Biochemist: A glutamate sits on a helix beside a cluster of phenylalanines in this clostridial ATP-dependent DNA helicase, and an antibody Fv is directed at that patch.

The target: MERKKVINFSNRFFSNLEQFGLDFNKAKQNILSHIEEKEKDLSLDKRMVFYTPYIEDGKKYMLAGFVTKKEKSIFIEANSIWDKGFNPEDIIVTETNIRIIK

The starting Fv: VH: EVQLVESGGGLVQPGGSLRLSCAASGFTVSDYSIHWVRQAPGKGLEWVAYINLKQGKTDYADSVKGRFTISADTSKNTAYLQMNSLRAEDTAVYYCARSVVNIDSPLVGFLDYWGQGTLVTVSS VL: DIQMTQSPSSLSASVGDRVTITCRASQDIYSQLAWYQQKPGKAPKLLIYSASNLASGVPSRFSGSGSGTDFTLTISSLQPEDFATYYCQQALSRPYTFGQGTKVEIK

Backbone model:
């Protein structure tokens, strides 16, 4: 089954892009690819937290947000970008309020 | 008081070079991105280039890629636009403008202060 | 590149009129739109950022609305000092393109 992906971005995410000088299209595609790769790990009708590693110009970032899988669609809310205070190996897709290292 | 002052415009022949300066005062350029925007006589605004000083990143409009180079000297609080291989279609008033990159400001990414511009005329 | 199309290209209105200028993006730019005012011989001035937020020192008769691809700048009661050209600009993706401008003339 092919699900339609709908992605929205918070004002904080746009501010982080400008703060770090990052390319919107590359960041957007990174999120979409990560969610597609992790689609089987998503619980139906549950709002889950995602974190995905992102590399631009040799620097590492974490893109973070929320994802909700529905029968015919996946809704993605890109929330923030971090350049510090994370472990790149802790990238997981979790239920709301819980981070689970897989 | 925030000010941006462009200088270095003038008359130049096609194929020539010119360096524009954008001297900033009233703020520290390392907390901002500096943009160049040009306006041909009687025409609209065209984004040309930017530099994100803290991240050391630059980007250019396709119309100037390979010919123009943006740079900055933070010790002089000044940005520069080196323009090479100039063409008649580069004739314009060149503005420098800043955008906030500090996430604490609601104006992040938008051009909140502009200089008064410097005219570049490329003519035989 | 994202294309920005303004409408109308010019208009004439009387003092006190409500003026509406539209800006259309060639793709979804979410809320990443700014409006600028430029008077003859002067640099542009930021009016609206993030589609709907009024910049500091800008009179409250100016407002912005819209998201996605369709955006509007409204002047609720046109004043003589509002004679200018207005530009929209998308701030989502480089190159940060402008609309072609809308010239507002006072009758």
């Amino acid at each position: 089954m092919e699900r339609k992906k709908v992605i929205n971005f918070s004002n904080r995410f746009f501010s982080n892009l400008e703060q770090f000088g990052l390319d919107f299209n590359k960041a957007k595609q990174n999120i979409l690819s990560h969610i597609e790769e992790k689609e089987k790990d998503l619980s139906l009708d549950k709002r889950m937290v995602f974190y995905t590693p992102y590399i631009e110009d040799g620097k590492k970032y974490m893109l973070a947000g929320f994802v909700t899988k529905k029968e015919k669609s996946i809704f993605i809310e890109a929330n923030s970008i971090w350049d510090k205070g994370f472990n790149p190996e802790d990238i997981i897709v979790t239920e709301t309020n819980i981070r689970i290292i897989k | 008081e925030v000010q941006l002052v462009e200088s270095g415009g003038g008359l130049v022949q096609p194929g020539g070079s010119l360096r524009l300066s954008c001297a900033a005062s009233g703020f520290t350029v390392s907390d901002y991105s500096i943009h160049w925007v040009r306006q041909a006589p009687g025409k609209g605004l065209e984004w040309v280039a930017y530099i994100n000083l803290k991240q050391g990143k630059t980007d250019y409009a396709d119309s100037v890629k390979g010919r123009f180079t943006i740079s900055a000297d933070t010790s002089k609080n000044t940005a520069y636009l080196q323009m090479n291989s100039l063409r008649a279609e580069d004739t314009a008033v060149y503005y420098c403008a800043r955008s906030v990159v500090n996430i604490d400001s609601p104006l992040v990414g938008f051009l909140d202060y502009w200089g008064q511009g410097t005219l570049v005329t490329v003519s035989s | 590149d994202i294309q920005m199309t303004q409408s109308p290209s010019s208009l004439s209105a009387s003092v006190g009129d409500r003026v509406t200028i539209t800006c259309r993006a060639s793709q979804d730019i979410y809320s990443q739109l700014a409006w600028y005012q430029q008077k003859p011989g002067k640099a542009p001035k930021l009016l609206i950022y993030s589609a709907s937020n009024l910049a500091s020192g800008v009179p409250s008769r100016f407002s912005g609305s819209g998201s996605g691809t369709d955006f509007t700048l409204t002047i609720s009661s046109l004043q003589p000092e509002d004679f200018a050209t207005y530009y929209c600009q998308q701030a989502l993706s480089r190159p940060y393109t402008f609309g072609q401008g809308t010239k507002v003339e006072i009758k």

How does it sit?

Structural biologist: Every structure and outcome here comes from prediction, with nothing measured at the bench. Numbering is sequential along each chain; H: marks heavy, L: light, and unprefixed residues are the target's. That glutamate, E18, hydrogen-bonds to L:Y96. The light chain covers F9, F14 and F24, while H:K57 pairs with E56 and D57.

Biochemist: Start with N to L at position H:52, in CDR-H2.

Structural biologist: It is predicted to bind better and becomes the incumbent. Asparagine hydrogen-bonded to E18's backbone; leucine only grazes E18 through G21. H:I103 now rests against S15 and Q19, so the benefit may be indirect.

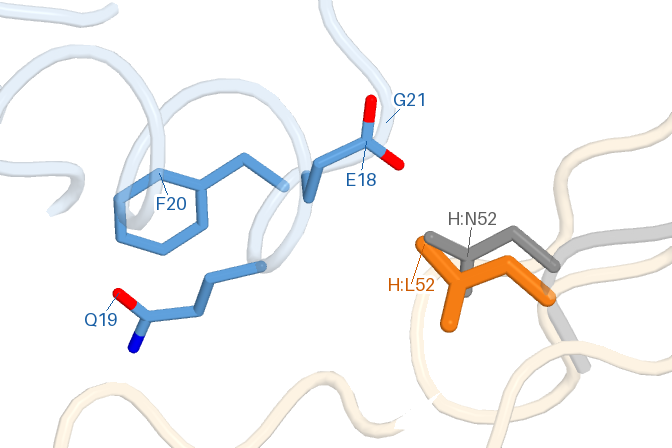
Position H:52, N to L, near E18 through G21, with the old side chain gray, the new orange and target residues blue. Dashes in these pictures mark polar contacts in a single prediction; the text goes by what most predictions agree on, which may be fewer bonds.

Biochemist: What about Y to R at H:50, Y to E at L:30, Q to A at L:32 and A to I at L:91?

Structural biologist: Predicted binding is far weaker, with no reliable placement. L:Y30 covered the phenylalanines and L:Q32 lay against F14. Glutamate seems ill suited to that greasy surface, but the four effects cannot be separated.

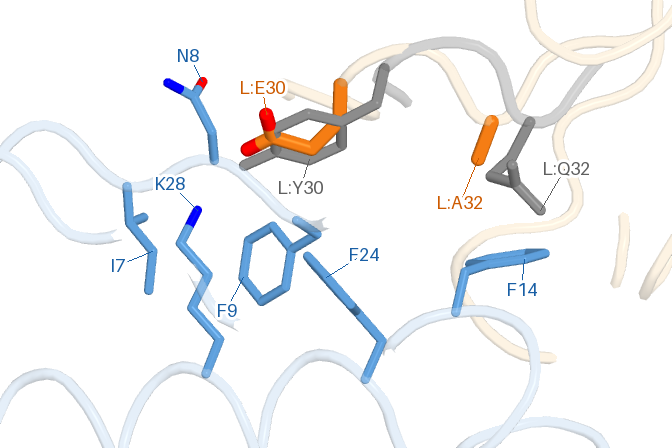
Y to E at L:30 and Q to A at L:32, with F9, F14 and F24.

Biochemist: And Y to L at H:50, G to L at H:109, L to F at L:92 and R to Y at L:94?

Structural biologist: This variant is predicted to bind much worse, and its position is uncertain. Previously, L:L92 nestled against F14 and F24, and L:R94 hydrogen-bonded to G21's backbone. Disturbing either could contribute.

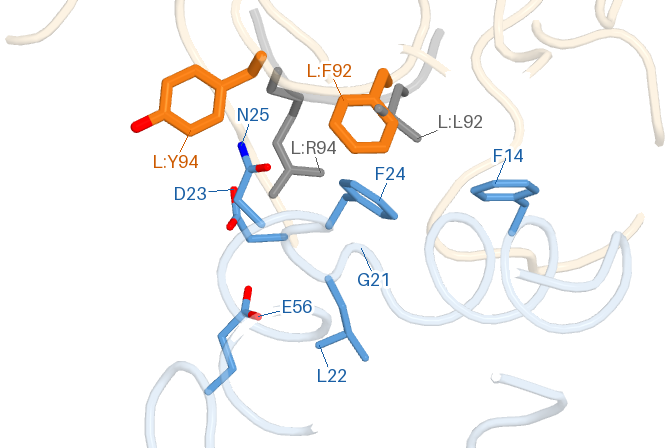
L to F at L:92 and R to Y at L:94, overlaid on the earlier pose near F14, G21 and F24.

Biochemist: S to E at position L:93, in CDR-L3?

Structural biologist: Much weaker predicted binding. Serine brushed D23 and N25. Glutamate hydrogen-bonds to N25, but the Fv shifts, losing H:I103's contact with S15 and L:R94's bond to G21. Repulsion from D23 may be responsible.

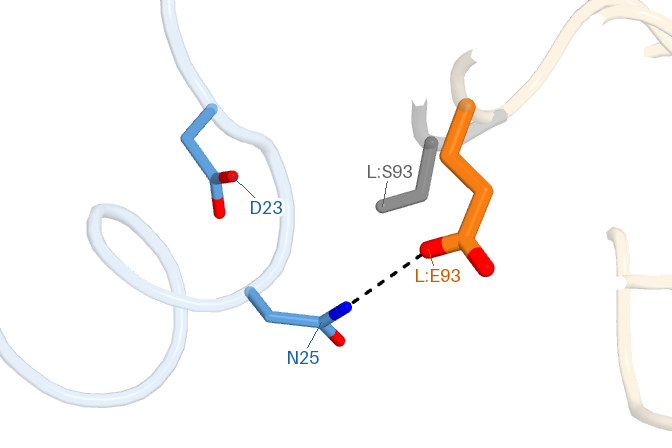
S to E at L:93, beside D23 and N25.

Biochemist: Take I to P at H:103, Y to R at L:30, A to E at L:91 and Y to R at L:96.

Structural biologist: The combination is predicted to bind far worse, without a trustworthy pose. It replaces residues touching S15, Q19, the phenylalanines and E18. It also puts an acid near E18, though no single cause is established.

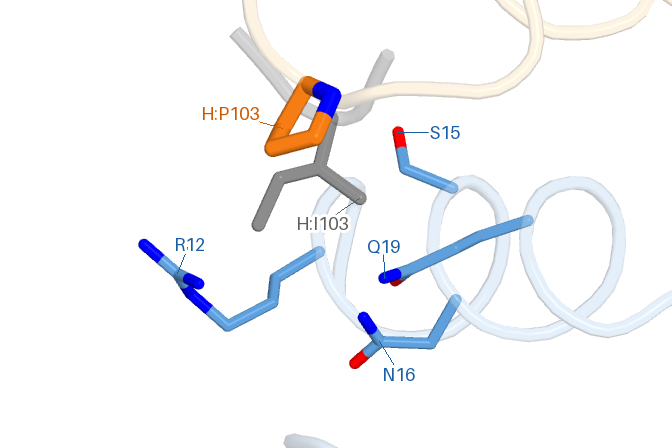
I to P at H:103, overlaid on the earlier pose near S15 and Q19.

Biochemist: K to Y at position H:57?

Structural biologist: Predicted binding is far weaker, and the Fv finds no dependable position. Lysine lay along G21, hydrogen-bonded to its backbone and formed salt bridges with E56 and D57. Neutral tyrosine cannot supply that charge, which probably anchors CDR-H2.

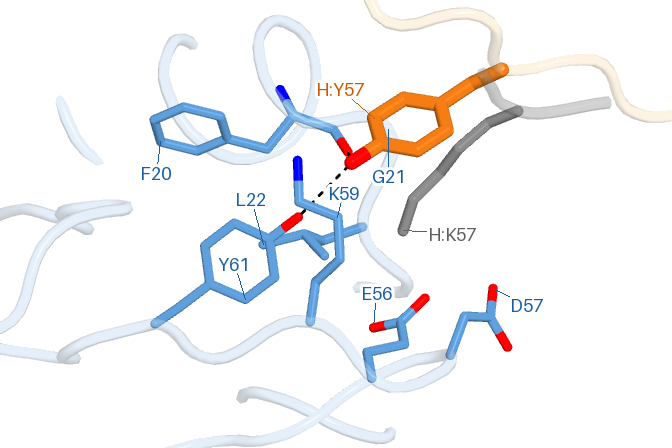
K to Y at H:57, with G21, E56 and D57.

Biochemist: Y to L at position H:50 alone?

Structural biologist: It is predicted to bind worse. Tyrosine only skimmed G21, and leucine makes no lasting contact. That hardly explains the loss; perhaps the ring supports neighbouring loops.

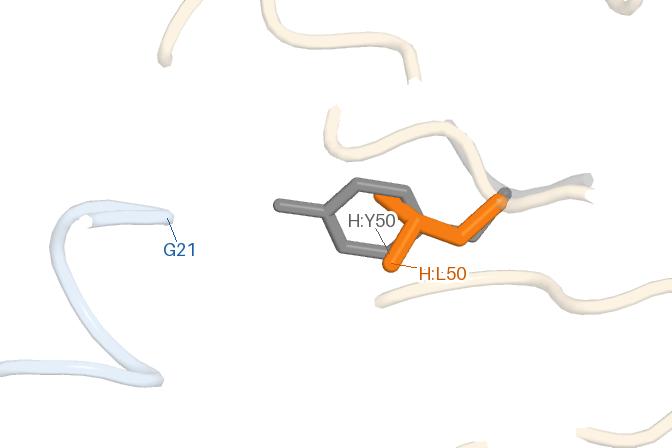
Y to L at H:50, near G21.

Biochemist: How about K to R at H:57, V to T at H:108, G to Y at H:109 and S to G at L:93?

Structural biologist: Predicted binding is much weaker, with the pose unresolved. Arginine preserves the charge that paired with E56 and D57, but changes its geometry. H:V108 touched S15 and E18, and tyrosine at H:109 might crowd E18. The cause remains open.

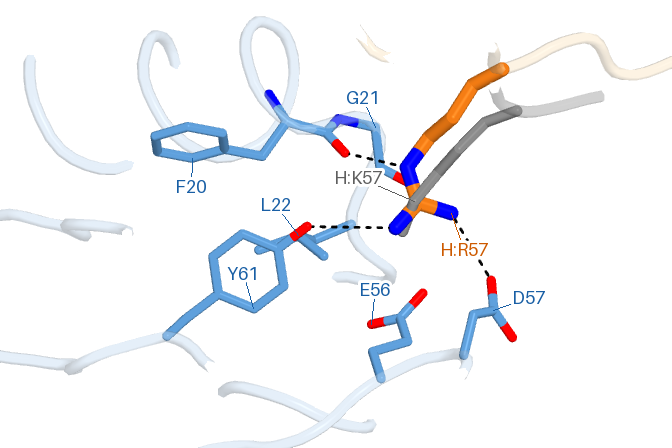
K to R at H:57, with G21, E56 and D57.

Biochemist: Y to E at H:50, G to Y at H:109, Y to R at L:30 and L to I at L:92?

Structural biologist: This one is predicted to bind far worse and cannot be placed reliably. Both L:Y30 and L:L92 covered F14 and F24, so that hydrophobic fit may suffer, although the heavy-chain substitutions could matter too.

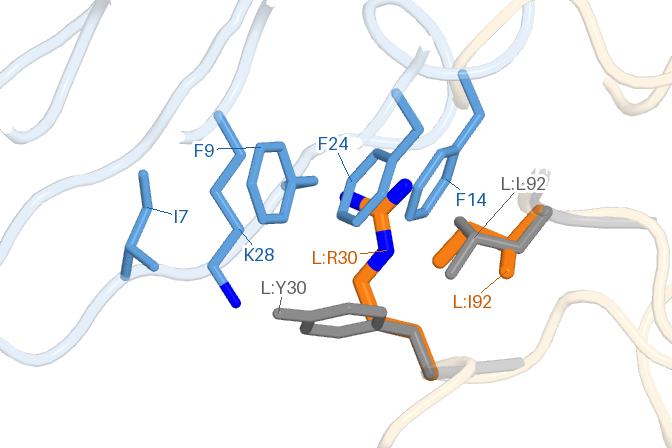
Y to R at L:30 and L to I at L:92, overlaid on the earlier pose near F9, F14 and F24.

Biochemist: Q to R at position L:32, in CDR-L1?

Structural biologist: Predicted binding is stronger, making this the incumbent. Like glutamine, arginine lies against F14, where its charge may favor the aromatic ring. CDR-H3 also resettles: H:V101 meets E18, H:D104 meets R12, and H:I103 trades its packing on S15 and Q19 for a backbone hydrogen bond to S15.

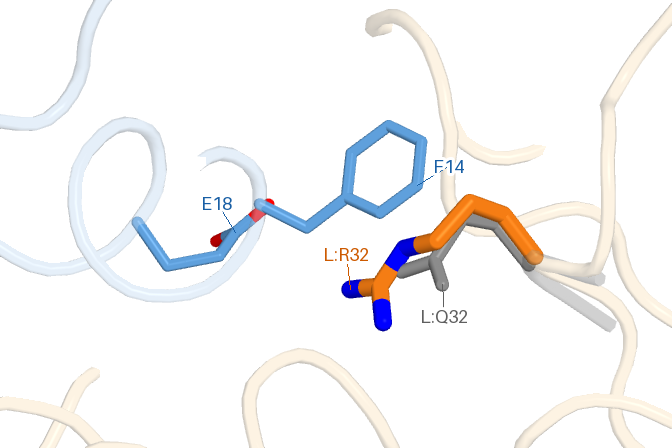
Q to R at L:32, with F14 and E18.

Biochemist: S to N at position L:31?

Structural biologist: Predicted binding is about the same, so the incumbent stays. Serine had no stable partner, whereas asparagine hydrogen-bonds to N11. That bond may merely replace one with water.

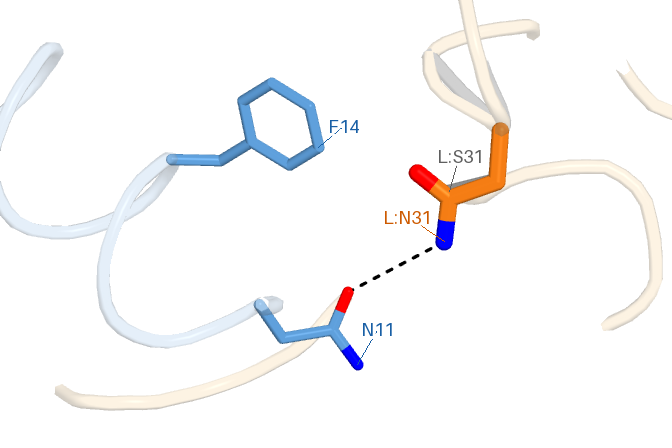
S to N at L:31, near N11 and F14.

Biochemist: Y to I at position L:96?

Structural biologist: That is predicted to bind worse. Tyrosine hydrogen-bonded to E18, while isoleucine loses touch with the target. H:D104 also lets go of R12, and H:I103 reverts to its earlier packing. E18 seems to need a polar partner here.

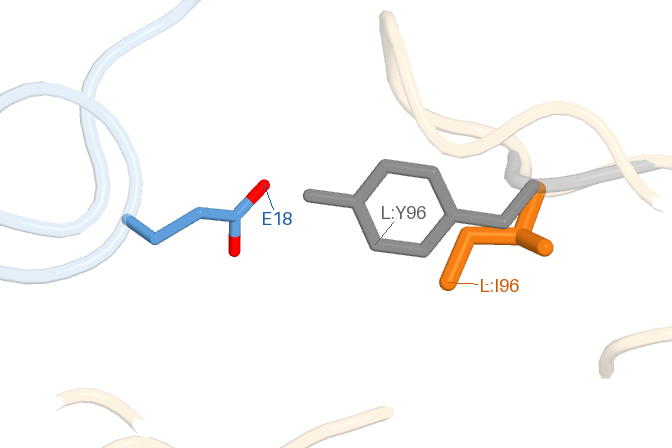
Y to I at L:96, with E18.

Biochemist: Consider I to P at H:103, V to S at H:108, S to T at L:93 and Y to R at L:96.

Structural biologist: Together they are predicted to bind better, and all four enter the incumbent. L:R96 turns the hydrogen bond with E18 into a salt bridge, and L:R32 now pairs with E18 too. L:T93 exchanges serine's bond to N25 for contact with F24. H:P103 touches Q19 instead of bonding to S15, while H:S108 retains valine's contacts with S15 and E18. Charge pairing is a plausible reason, but no substitution is isolated. H:P103 and L:R96 also appeared in a much weaker variant, so context matters.

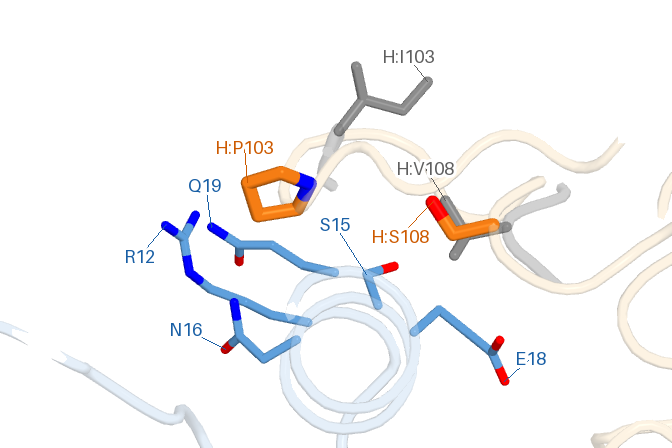
V to S at H:108 and I to P at H:103, near S15, E18 and Q19.

Biochemist: D to Y at H:104, S to D at H:108, G to L at H:109 and Y to F at L:30?

Structural biologist: Predicted binding is far weaker. H:D108 hydrogen-bonds to S15, and H:L109 presses against F14, S15 and E18. However, H:104 loses its salt bridge with R12, and L:F30 keeps the aromatic contacts but lacks the hydroxyl for bonding to K28. H:K57 also releases E56 and the F20 and G21 backbone. The losses apparently outweigh the gains.

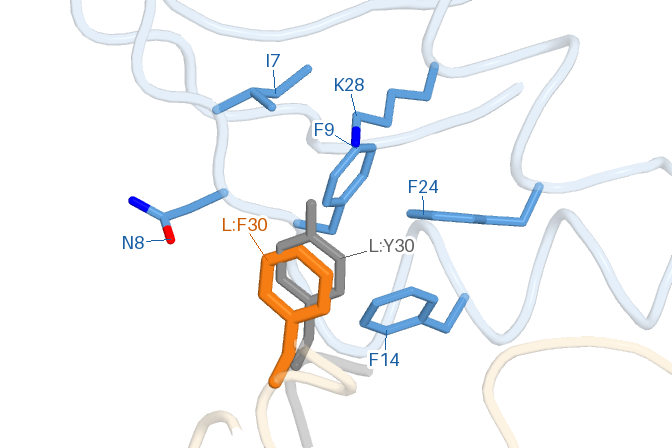
Y to F at L:30, with F9, F14, F24 and K28.

Biochemist: L to F at position L:92 by itself?

Structural biologist: It is predicted to bind much worse. Phenylalanine touches F14 and F24 as leucine did, but L:T93 loses F24. The ring may be too bulky, though the contacts only partly explain so large a drop.

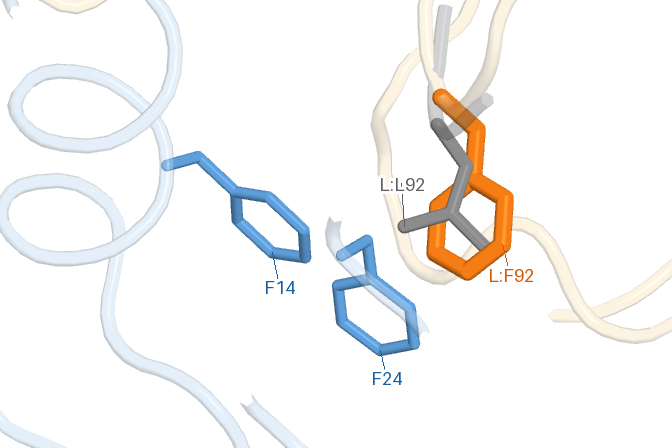
L to F at L:92, with F14 and F24.

Biochemist: S to Y at position H:105, in CDR-H3?

Structural biologist: Predicted binding is essentially unchanged, and the incumbent remains. Both residues hydrogen-bond to S15 through the backbone, so the side chain probably matters little.

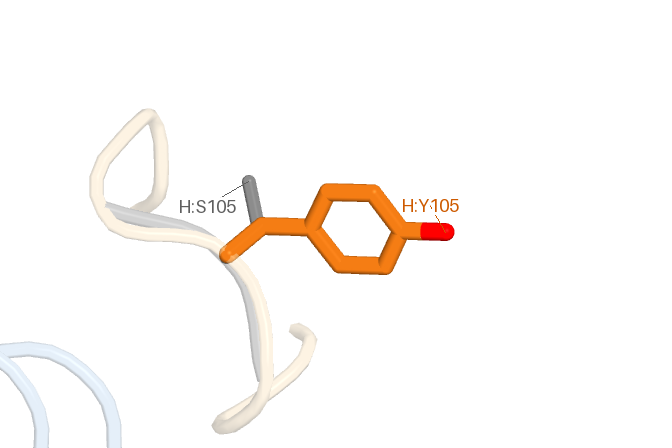
S to Y at H:105, with no target residue close enough to draw.

Biochemist: Y to V at H:50, V to A at H:101, S to G at H:108 and G to L at H:109?

Structural biologist: Far weaker binding is predicted. H:A101 only brushes E18, where valine sat snugly, and H:V50 and H:G108 have no persistent contacts. H:L109 reaches F14 and E18, and H:S33 bonds to E18, but L:R32 loses its salt bridge. The leucine may be crowding that pairing.

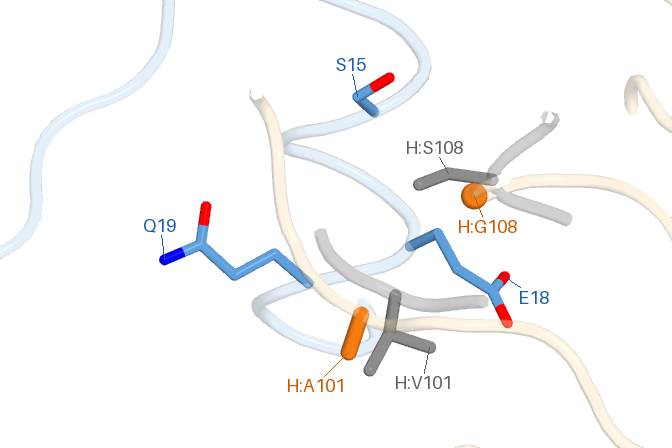
V to A at H:101 and S to G at H:108, with S15, E18 and Q19.

Biochemist: Which design comes out best overall?

Structural biologist: The one carrying H:L52, H:P103, H:S108, L:R32, L:T93 and L:R96. It is predicted to bind far better than the start, with a confidently modelled interface.

Its sequence: VH: EVQLVESGGGLVQPGGSLRLSCAASGFTVSDYSIHWVRQAPGKGLEWVAYILLKQGKTDYADSVKGRFTISADTSKNTAYLQMNSLRAEDTAVYYCARSVVNPDSPLSGFLDYWGQGTLVTVSS VL: DIQMTQSPSSLSASVGDRVTITCRASQDIYSRLAWYQQKPGKAPKLLIYSASNLASGVPSRFSGSGSGTDFTLTISSLQPEDFATYYCQQALTRPRTFGQGTKVEIK

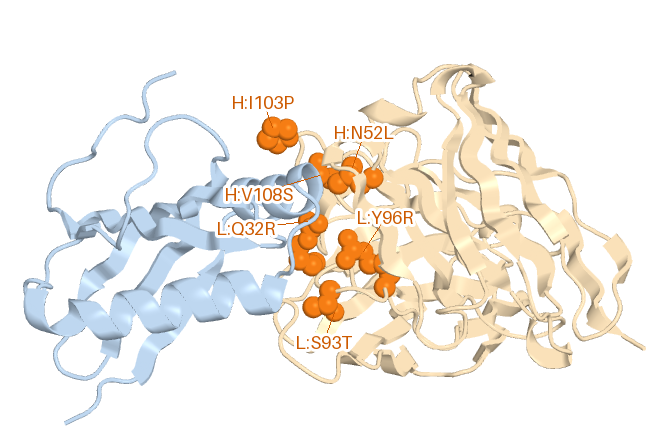
The final complex, with the target pale blue, the binder pale orange and side chains differing from the start as orange spheres.

Biochemist: So what does this target want?

Structural biologist: The predictions favor complementary charges: arginines at L:32 and L:96 for E18, lysine at H:57 for E56 and D57, and aspartate at H:104 for R12. The phenylalanine cluster suits tyrosine at L:30, which also bonds to K28, alongside leucine at L:92 and threonine at L:93. Compact residues at H:101, H:103 and H:108 line the helix, and in CDR-H2 the predictions prefer tyrosine at H:50 and leucine at H:52.

They disfavor tyrosine at H:57, an acid at L:93, phenylalanine at L:92 and isoleucine at L:96. Every variant enlarging H:G109 also fared poorly, though always with other substitutions. An added hydrogen bond offers little by itself, especially if it displaces existing contacts.